Mutation questions for a nanobody against a Sporosarcina HTH cro/C1-type domain protein

Target, HTH cro/C1-type domain-containing protein from unclassified Sporosarcina: MDIGKFLRQCRKDHGMKQEELAFALNINQSDVSKIERGEKYPALDIFRNWTVQTQAIDLGIAFLYGTEILNTLPDIINTMSTMVAGIIHLF
Starting nanobody, numbered straight along the chain: EVQLVESGGGLVQAGGSLRLSCVASGIITDMYRLAWYRQPPGNERDWVATILGSFILYADSVKGRFTVSRDNAKNTLYLQMNSLEPEDTATYYCWDRNRNIWGQGTLVTVSS

This is the structural model for those sequences.
């Protein structure tokens, strides 16, 4: 399972350029490019913030911990539609 | 406005195959975050498969038997179901995660 390819797809699906994501993550664009090509592993905090910025926390959790969260994801999304944005960040 | 319509369900014998379709309508340019779910009669909804760009994730119970594909020209997501078992009997739903929109579902019944 290729973490770089996963993270690249999250960025592309969200419509962000590498430079935009680099700014949001507070890292340089070359690091984003290397991580996506698999030449560099992201630190855990970078991986987590990447999935936050690309609105893919659920997929990031499934990538790291397994797909069981996907069974409850629709219920989580429905509940979150009534919550503040900060709670979405925790997942 | 996006709408999702599933079709292709029916009655099939164990060991058989079916192909389900999920046709998306409206303004839809990101087929990358759709999923298949199923609800067995009298039970909770189960996750089946999720597509994220070129990545496709499958539940362990269907891995190797079910295949997701898409036809972007037709705005259609497919679920090819092979080697069907009675426990695959369920209403199958297509879900757009980003818009939190479900299709109406299509019933698949797998007989012994």
């Amino acid at each position: 399972m290729d973490i770089g390819k996963f993270l690249r797809q999250c960025r592309k699906d969200h419509g962000m350029k590498q430079e935009e994501l680099a700014f949001a993550l507070n890292i340089n664009q070359s690091d984003v490019s290397k991580i996506e090509r698999g030449e560099k592993y992201p630190a855990l905090d970078i991986f987590r913030n990447w999935t936050v910025q690309t609105q893919a926390i659920d997929l990031g959790i499934a990538f790291l911990y397994g797909t069981e969260i996907l069974n409850t994801l629709p219920d989580i999304i429905n509940t979150m539609s009534t919550m503040v944005a900060g709670i979405i960040h925790l997942f | 406005e996006v709408q999702l319509v599933e079709s292709g369900g029916g009655l099939v014998q164990a060991g058989g195959s079916l192909r389900l379709s999920c046709v998306a309508s409206g303004i839809i340019t990101d087929m990358y975050r759709l999923a298949w779910y199923r609800q067995p009669p009298g039970n909770e909804r189960d996750w089946v498969a999720t597509i994220l760009g070129s990545f496709i994730l499958y539940a362990d119970s269907v891995k190797g038997r079910f295949t997701v594909s898409r036809d972007n020209a037709k705005n259609t997501l497919y679920l090819q179901m092979n080697s069907l078992e009675p426990e695959d009997t369920a209403t199958y739903y297509c879900w757009d995660r980003n818009r939190n929109i479900w299709g109406q579902g299509t019933l698949v019944t797998v007989s012994s």
The structures here, and every change in binding, are computed predictions and not measurements.

What happens when Thr50, in the binder's CDR2, becomes serine (T50S)?
Prediction: T50S is predicted to strengthen binding, and it becomes the best design so far. Position 50 itself hardly meets the target, with only a faint touch on Leu70 before and after. The changes appear nearby: the binder's Ser54 now hydrogen-bonds to target Asp13 through both backbone and side chain, and Phe55 reaches Cys10, while Arg33 loses its bond to the backbone of Thr54. Perhaps the smaller side chain lets CDR2 settle more closely.

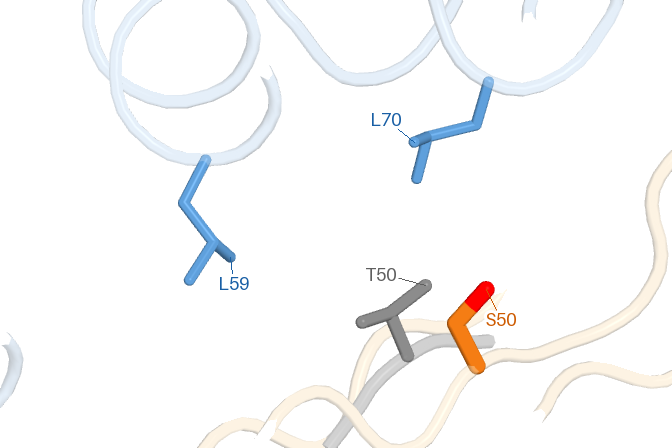
Close-up of T50S, with the old side chain in gray, the new one in orange, and target residues Leu59 and Leu70 in blue. Here and below, any dashes link polar atoms that lie close in one sampled model; the text counts only contacts that most of the models share.

With T50S in place, what does S54F do, further along CDR2?
Prediction: The calculation strongly disfavors S54F, so the best design so far is unchanged. Ser54 hydrogen-bonds to Gln9 and Asp13 on the target and also reaches Asp13 through its backbone. For Phe54 the model settles on no trustworthy arrangement, so its contacts can't be described. A likely reason is that phenylalanine is bulky and can't replace the hydroxyl's hydrogen bonds to these polar residues.

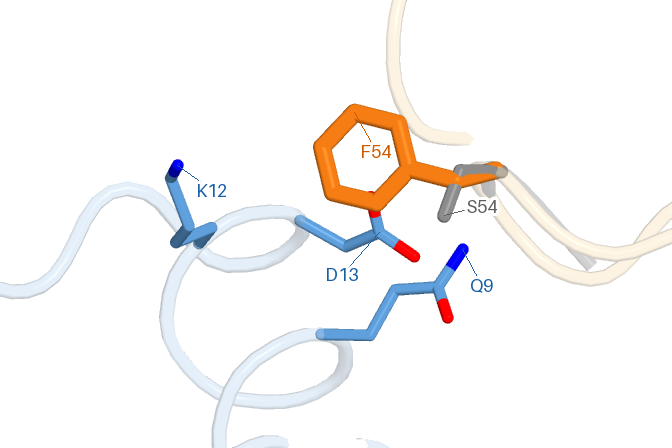
Close-up of S54F, the variant laid onto the earlier design's pose, with target residues Gln9, Lys12 and Asp13.

Can a tyrosine stand in for Arg97 in CDR3 (R97Y)?
Prediction: This mutation is predicted to weaken binding and isn't kept. Arg97 forms a salt bridge with the target's Asp58; Tyr97 packs against Leu73 instead. Tyrosine carries no positive charge, so the loss of that ionic pairing is the probable cause, and the new hydrophobic contact doesn't appear to make up for it.

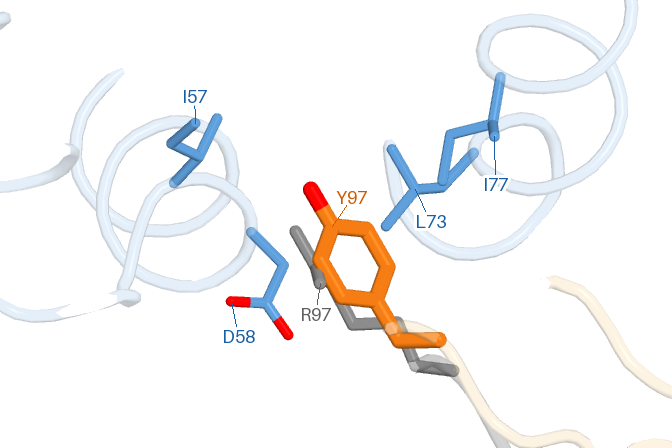
Close-up of R97Y, with target residues Ile57, Asp58, Leu73 and Ile77.

How does the design respond when Phe55 in CDR2 is changed to histidine (F55H)?
Prediction: F55H is disfavored by the calculation, and the best design so far stands. Phe55 lies against Met1, Phe6, Gln9, Cys10 and Leu59, a mostly hydrophobic patch of the target. No reliable placement emerges for His55. Histidine is smaller and more polar than phenylalanine, which probably suits this greasy surface less well.

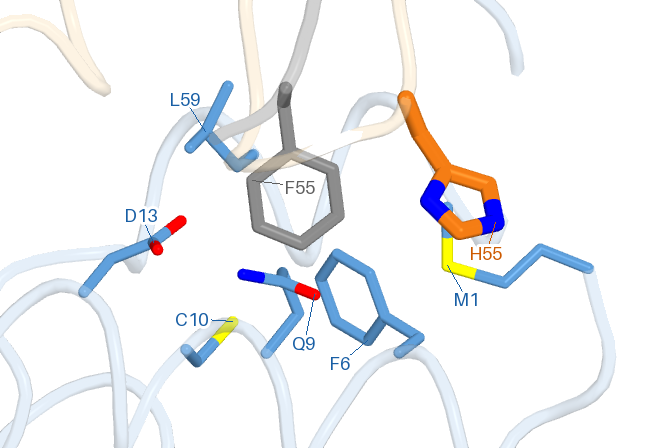
Close-up of F55H, with target residues Met1, Phe6, Gln9, Cys10, Asp13 and Leu59.

And if the same Phe55 becomes threonine (F55T)?
Prediction: Binding is again predicted to weaken, and phenylalanine stays. The contacts at stake are the same five target residues, and Thr55 has no dependable modelled position either. Threonine lacks an aromatic ring and much of phenylalanine's hydrophobic surface, so it can probably cover little of the patch.

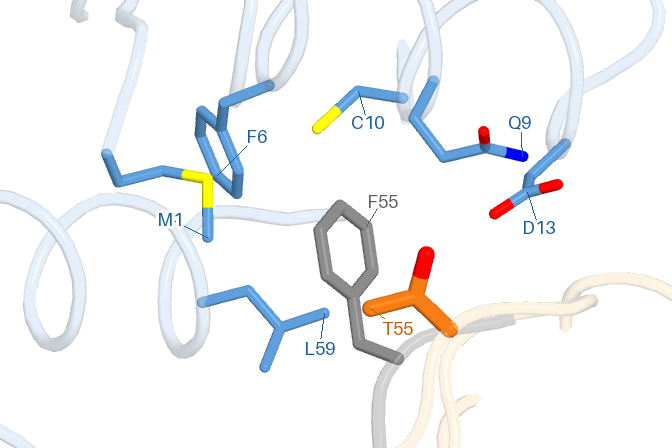
Close-up of F55T, with target residues Met1, Phe6, Gln9, Cys10, Asp13 and Leu59.

What does R33L, a charged-to-hydrophobic mutation in CDR1, do?
Prediction: R33L is predicted to strengthen binding by a large margin, and it joins T50S in the best design so far. Arg33 has a salt bridge with target Asp58, and its side chain also packs on Gln55 and bonds to that residue's backbone. Leu33 simply packs on Asp58. Elsewhere, Met31 now packs on Gln55 and the backbone of Ser54 bonds to Gln9, though Arg45 loses its salt bridge with Asp75. The contact list alone doesn't explain so large a gain; one possibility is that Arg97 already answers Asp58's charge, making a second arginine dispensable.

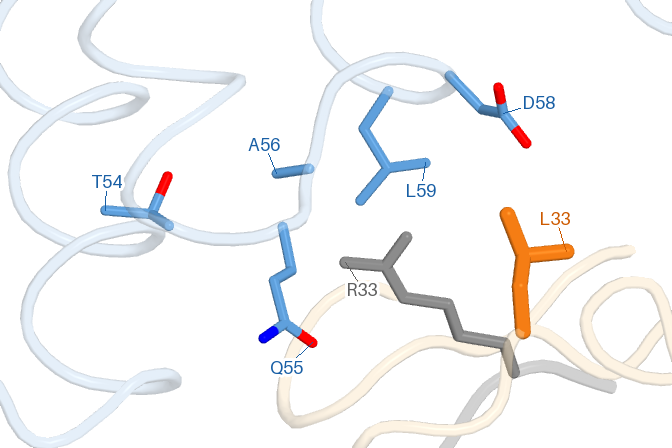
Close-up of R33L, with target residues Thr54, Gln55, Ala56, Asp58 and Leu59.

Now that position 33 is leucine, how does R97Y fare?
Prediction: It is predicted to weaken binding greatly, a larger loss than when Arg33 was present, and Arg97 is retained. Arg97 pairs with Asp58 and packs on Ile77, whereas Tyr97 has no pose worth trusting. With Arg33 gone, Arg97 is the only binder residue seen in a salt bridge with Asp58, which may be why losing it now costs more.

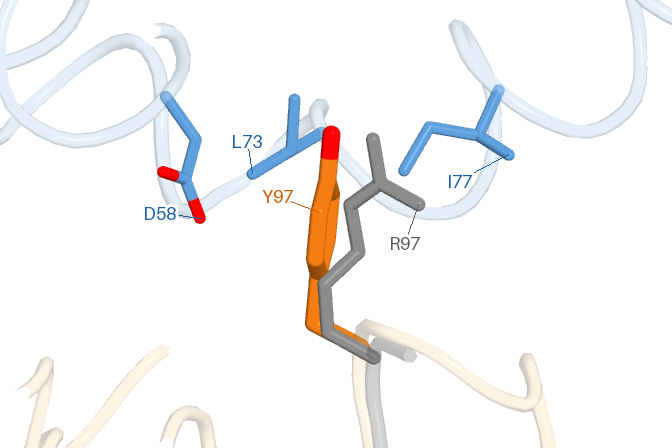
Close-up of R97Y in the design carrying Leu33, with target residues Asp58, Leu73 and Ile77.

Would a larger hydrophobic side chain at position 52 of CDR2 change matters (L52F)?
Prediction: L52F is strongly disfavored by the calculation, so Leu52 remains. Leu52 packs on the target's Leu59. Phe52 touches more, adding Gln9, Cys10 and Asp13, but its neighbors shift: Met31 leaves Gln55 for Asp13, and Ser54 loses its bonds to Gln9, while Asp30 gains a backbone bond to Gln9 and Leu33 packs on Leu59. The extra bulk probably disturbs a loop that already fits.

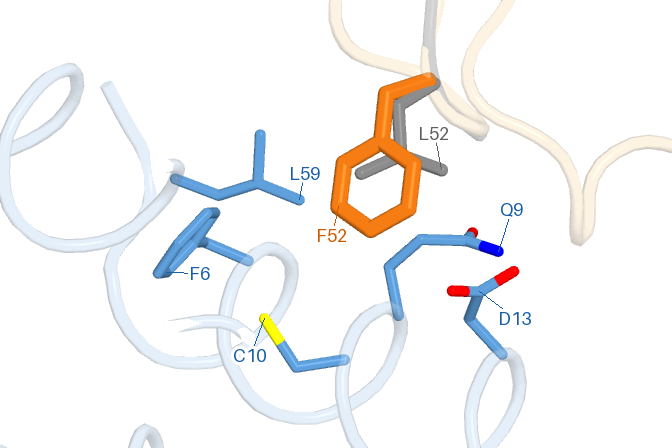
Close-up of L52F, the old binder laid onto the new pose, with target residues Phe6, Gln9, Cys10, Asp13 and Leu59.

What if Asn100, in CDR3, becomes tyrosine (N100Y)?
Prediction: Binding is predicted to weaken greatly, and the mutation is dropped. Asn100 hydrogen-bonds to target Asn78; Tyr100 gives that up and packs on Ile77. Met31 also loses Gln55, and Phe55 loses Cys10. Tyrosine is much larger than asparagine and has no amide, so it seems a poor substitute beside Asn78.

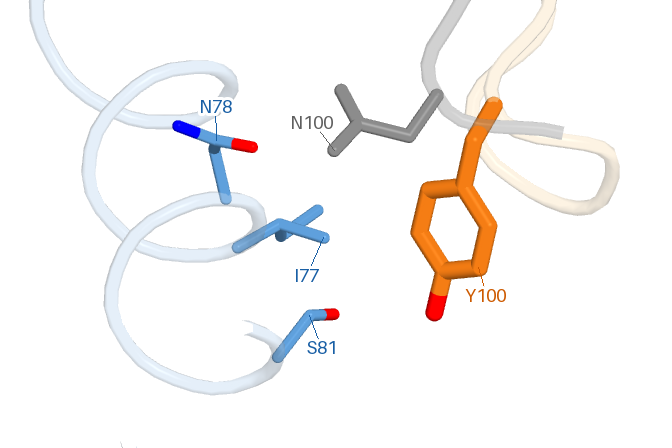
Close-up of N100Y, with target residues Ile77, Asn78 and Ser81.

What does a side chain at Gly53, in CDR2, bring (G53Y)?
Prediction: G53Y is predicted to weaken binding by a wide margin, leaving the best design so far untouched. Gly53 only grazes Asp13, while Tyr53 packs on it. Against that gain, Met31 no longer packs on Gln55, and the backbone of Ser54 loses its bond to Gln9. A large ring probably has little room here without disturbing its neighbors.

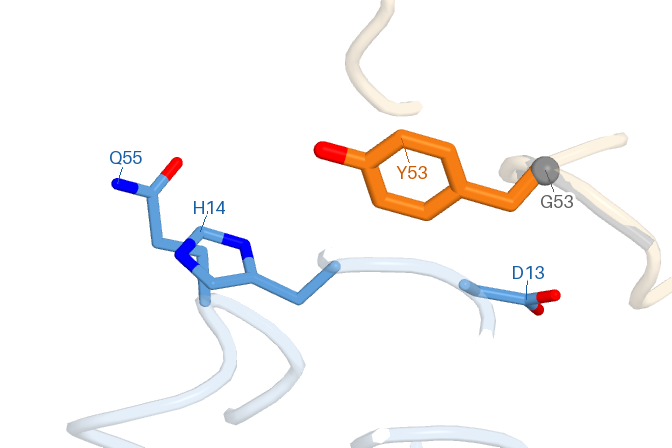
Close-up of G53Y, with target residues Asp13, His14 and Gln55.

How does leucine do at position 54 (S54L)?
Prediction: The calculation strongly disfavors it, and Ser54 is kept. In the best design so far, Ser54 bonds to both Gln9 and Asp13, through its side chain and its backbone alike. Leu54 yields no arrangement to rely on. Leucine can't form side-chain hydrogen bonds, which probably makes it a poor match for this polar pair.

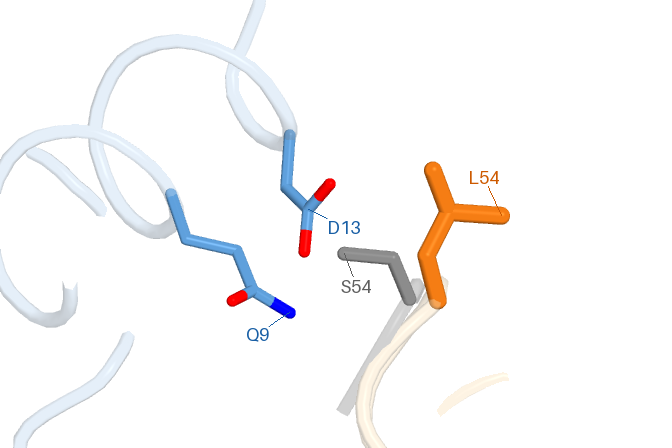
Close-up of S54L, the variant laid onto the earlier design's pose, with target residues Gln9 and Asp13.

Does trading Leu57, at the far end of CDR2, for serine help or hurt (L57S)?
Prediction: L57S is predicted to weaken binding greatly, so leucine stays. Leu57 makes only light contact with Leu59, Thr67 and Leu70. Ser57 hydrogen-bonds to Thr67 and Asn71 and packs on Thr67 and Glu68, but the whole binder sits differently, so these bonds aren't simple additions to the old interface. Losing a hydrophobic side chain may favor that shift, though the contacts don't settle the matter.

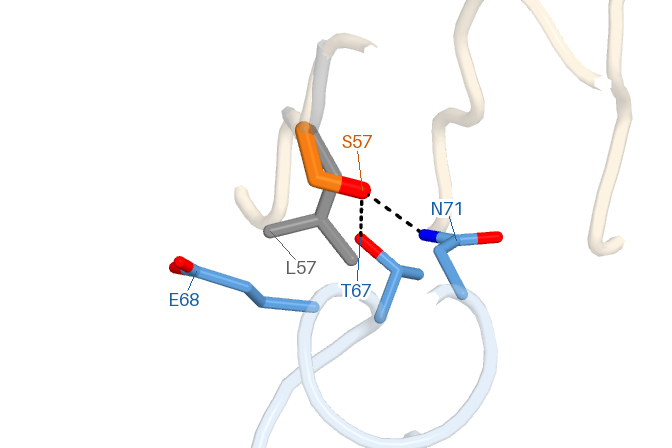
Close-up of L57S, the old binder laid onto the new pose, with target residues Thr67, Glu68 and Asn71.

Is a small polar residue enough at position 100 (N100T)?
Prediction: N100T is predicted to weaken binding, though less severely than tyrosine did there, and it isn't adopted. The hydrogen bond to Asn78 disappears, leaving Thr100 a slight touch on Ile77. Arg45 regains a salt bridge with Asp75, while the backbone of Ser54 loses its bond to Gln9. Threonine also lacks asparagine's amide, so the missing bond to Asn78 is a plausible cause.

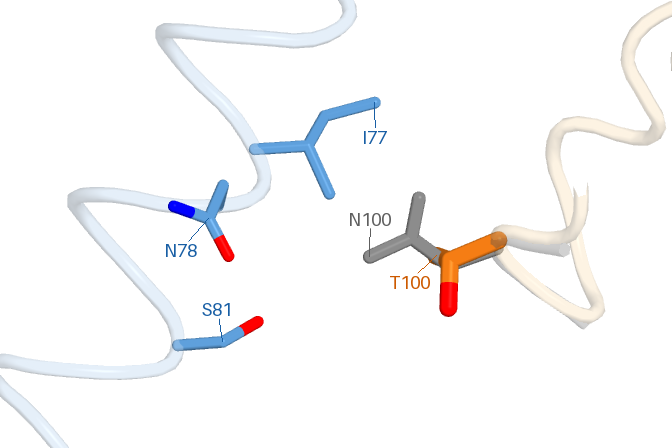
Close-up of N100T, with target residues Ile77, Asn78 and Ser81.

What becomes of the design when Trp95, which opens CDR3, is replaced by leucine (W95L)?
Prediction: A large loss of binding is predicted, and tryptophan is retained. Trp95 packs across the target's Leu73, Pro74 and Ile77. Leu95 has no credible modelled pose. Leucine is hydrophobic too, so the difference probably lies in tryptophan's larger aromatic surface.

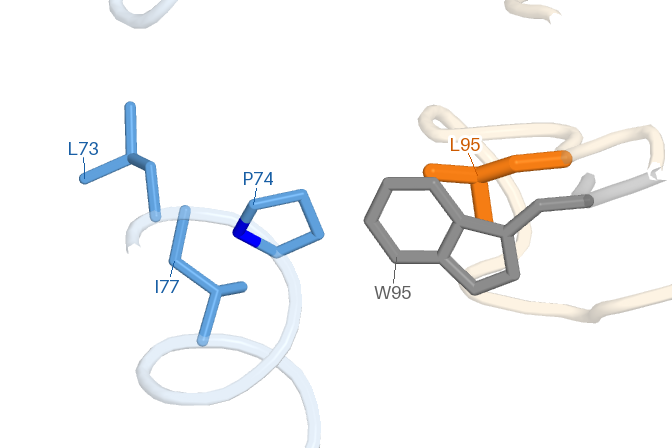
Close-up of W95L, with target residues Leu73, Pro74 and Ile77.

Does the hydroxyl of Ser50 matter (S50A)?
Prediction: Hardly: S50A leaves predicted binding about the same, and serine is kept. Ser50 barely reaches Leu70, and Ala50 has no lasting contact with the target. Both residues are small, which fits the idea that size counts for more than polarity here.

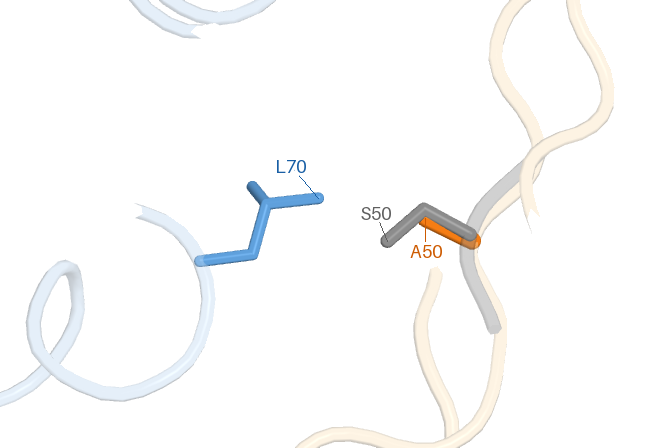
Close-up of S50A, with target residue Leu70.

What if position 54 has no side chain at all (S54G)?
Prediction: S54G is predicted to weaken binding greatly, and the best design so far holds. Glycine can't make the side-chain bonds that Ser54 has with Gln9 and Asp13, and the model finds no firm position for it. Since glycine still has a backbone, the serine hydroxyl is probably important, although glycine's flexibility could contribute.

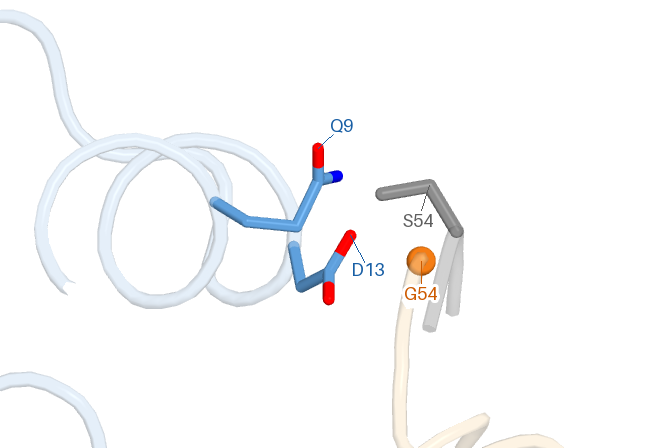
Close-up of S54G, with target residues Gln9 and Asp13.

Which design comes out best overall? It is the one carrying T50S and R33L, predicted to bind far more strongly than the start, with moderate confidence in its modelled interface.
Best design: EVQLVESGGGLVQAGGSLRLSCVASGIITDMYLLAWYRQPPGNERDWVASILGSFILYADSVKGRFTVSRDNAKNTLYLQMNSLEPEDTATYYCWDRNRNIWGQGTLVTVSS

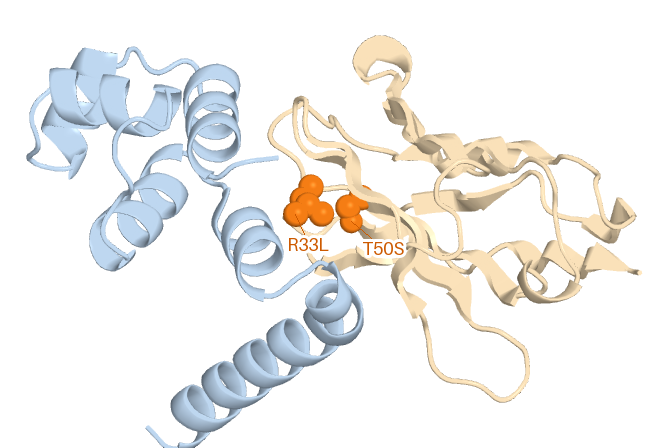
The whole final complex, with the target in pale blue, the binder in pale orange, and the side chains that differ from the start as orange spheres.

What, then, does this target want from a binder? The predictions favor a hydrophobic CDR2 with one polar point: phenylalanine at 55 against Phe6, Cys10 and Leu59, leucine at 52 and 57, and serine at 54 for Gln9 and Asp13. They favor keeping glycine at 53 and a small residue at 50, where serine and alanine score alike. In CDR3 they favor tryptophan at 95 over Leu73, Pro74 and Ile77, arginine at 97 for Asp58, and asparagine at 100 for Asn78. In CDR1, leucine at 33 is preferred to arginine, for reasons that remain uncertain. Tyr37, Trp47 and Trp102 also touch the target, but no mutation tests them.

What is best avoided? The predictions count against bulk at 52, 53 and 54, polar replacements at 55 and 57, and loss of the positive charge at 97. They also caution that a new contact is no guarantee of a gain: Phe52, Tyr53 and Ser57 all add contacts, yet each is predicted to bind far less well.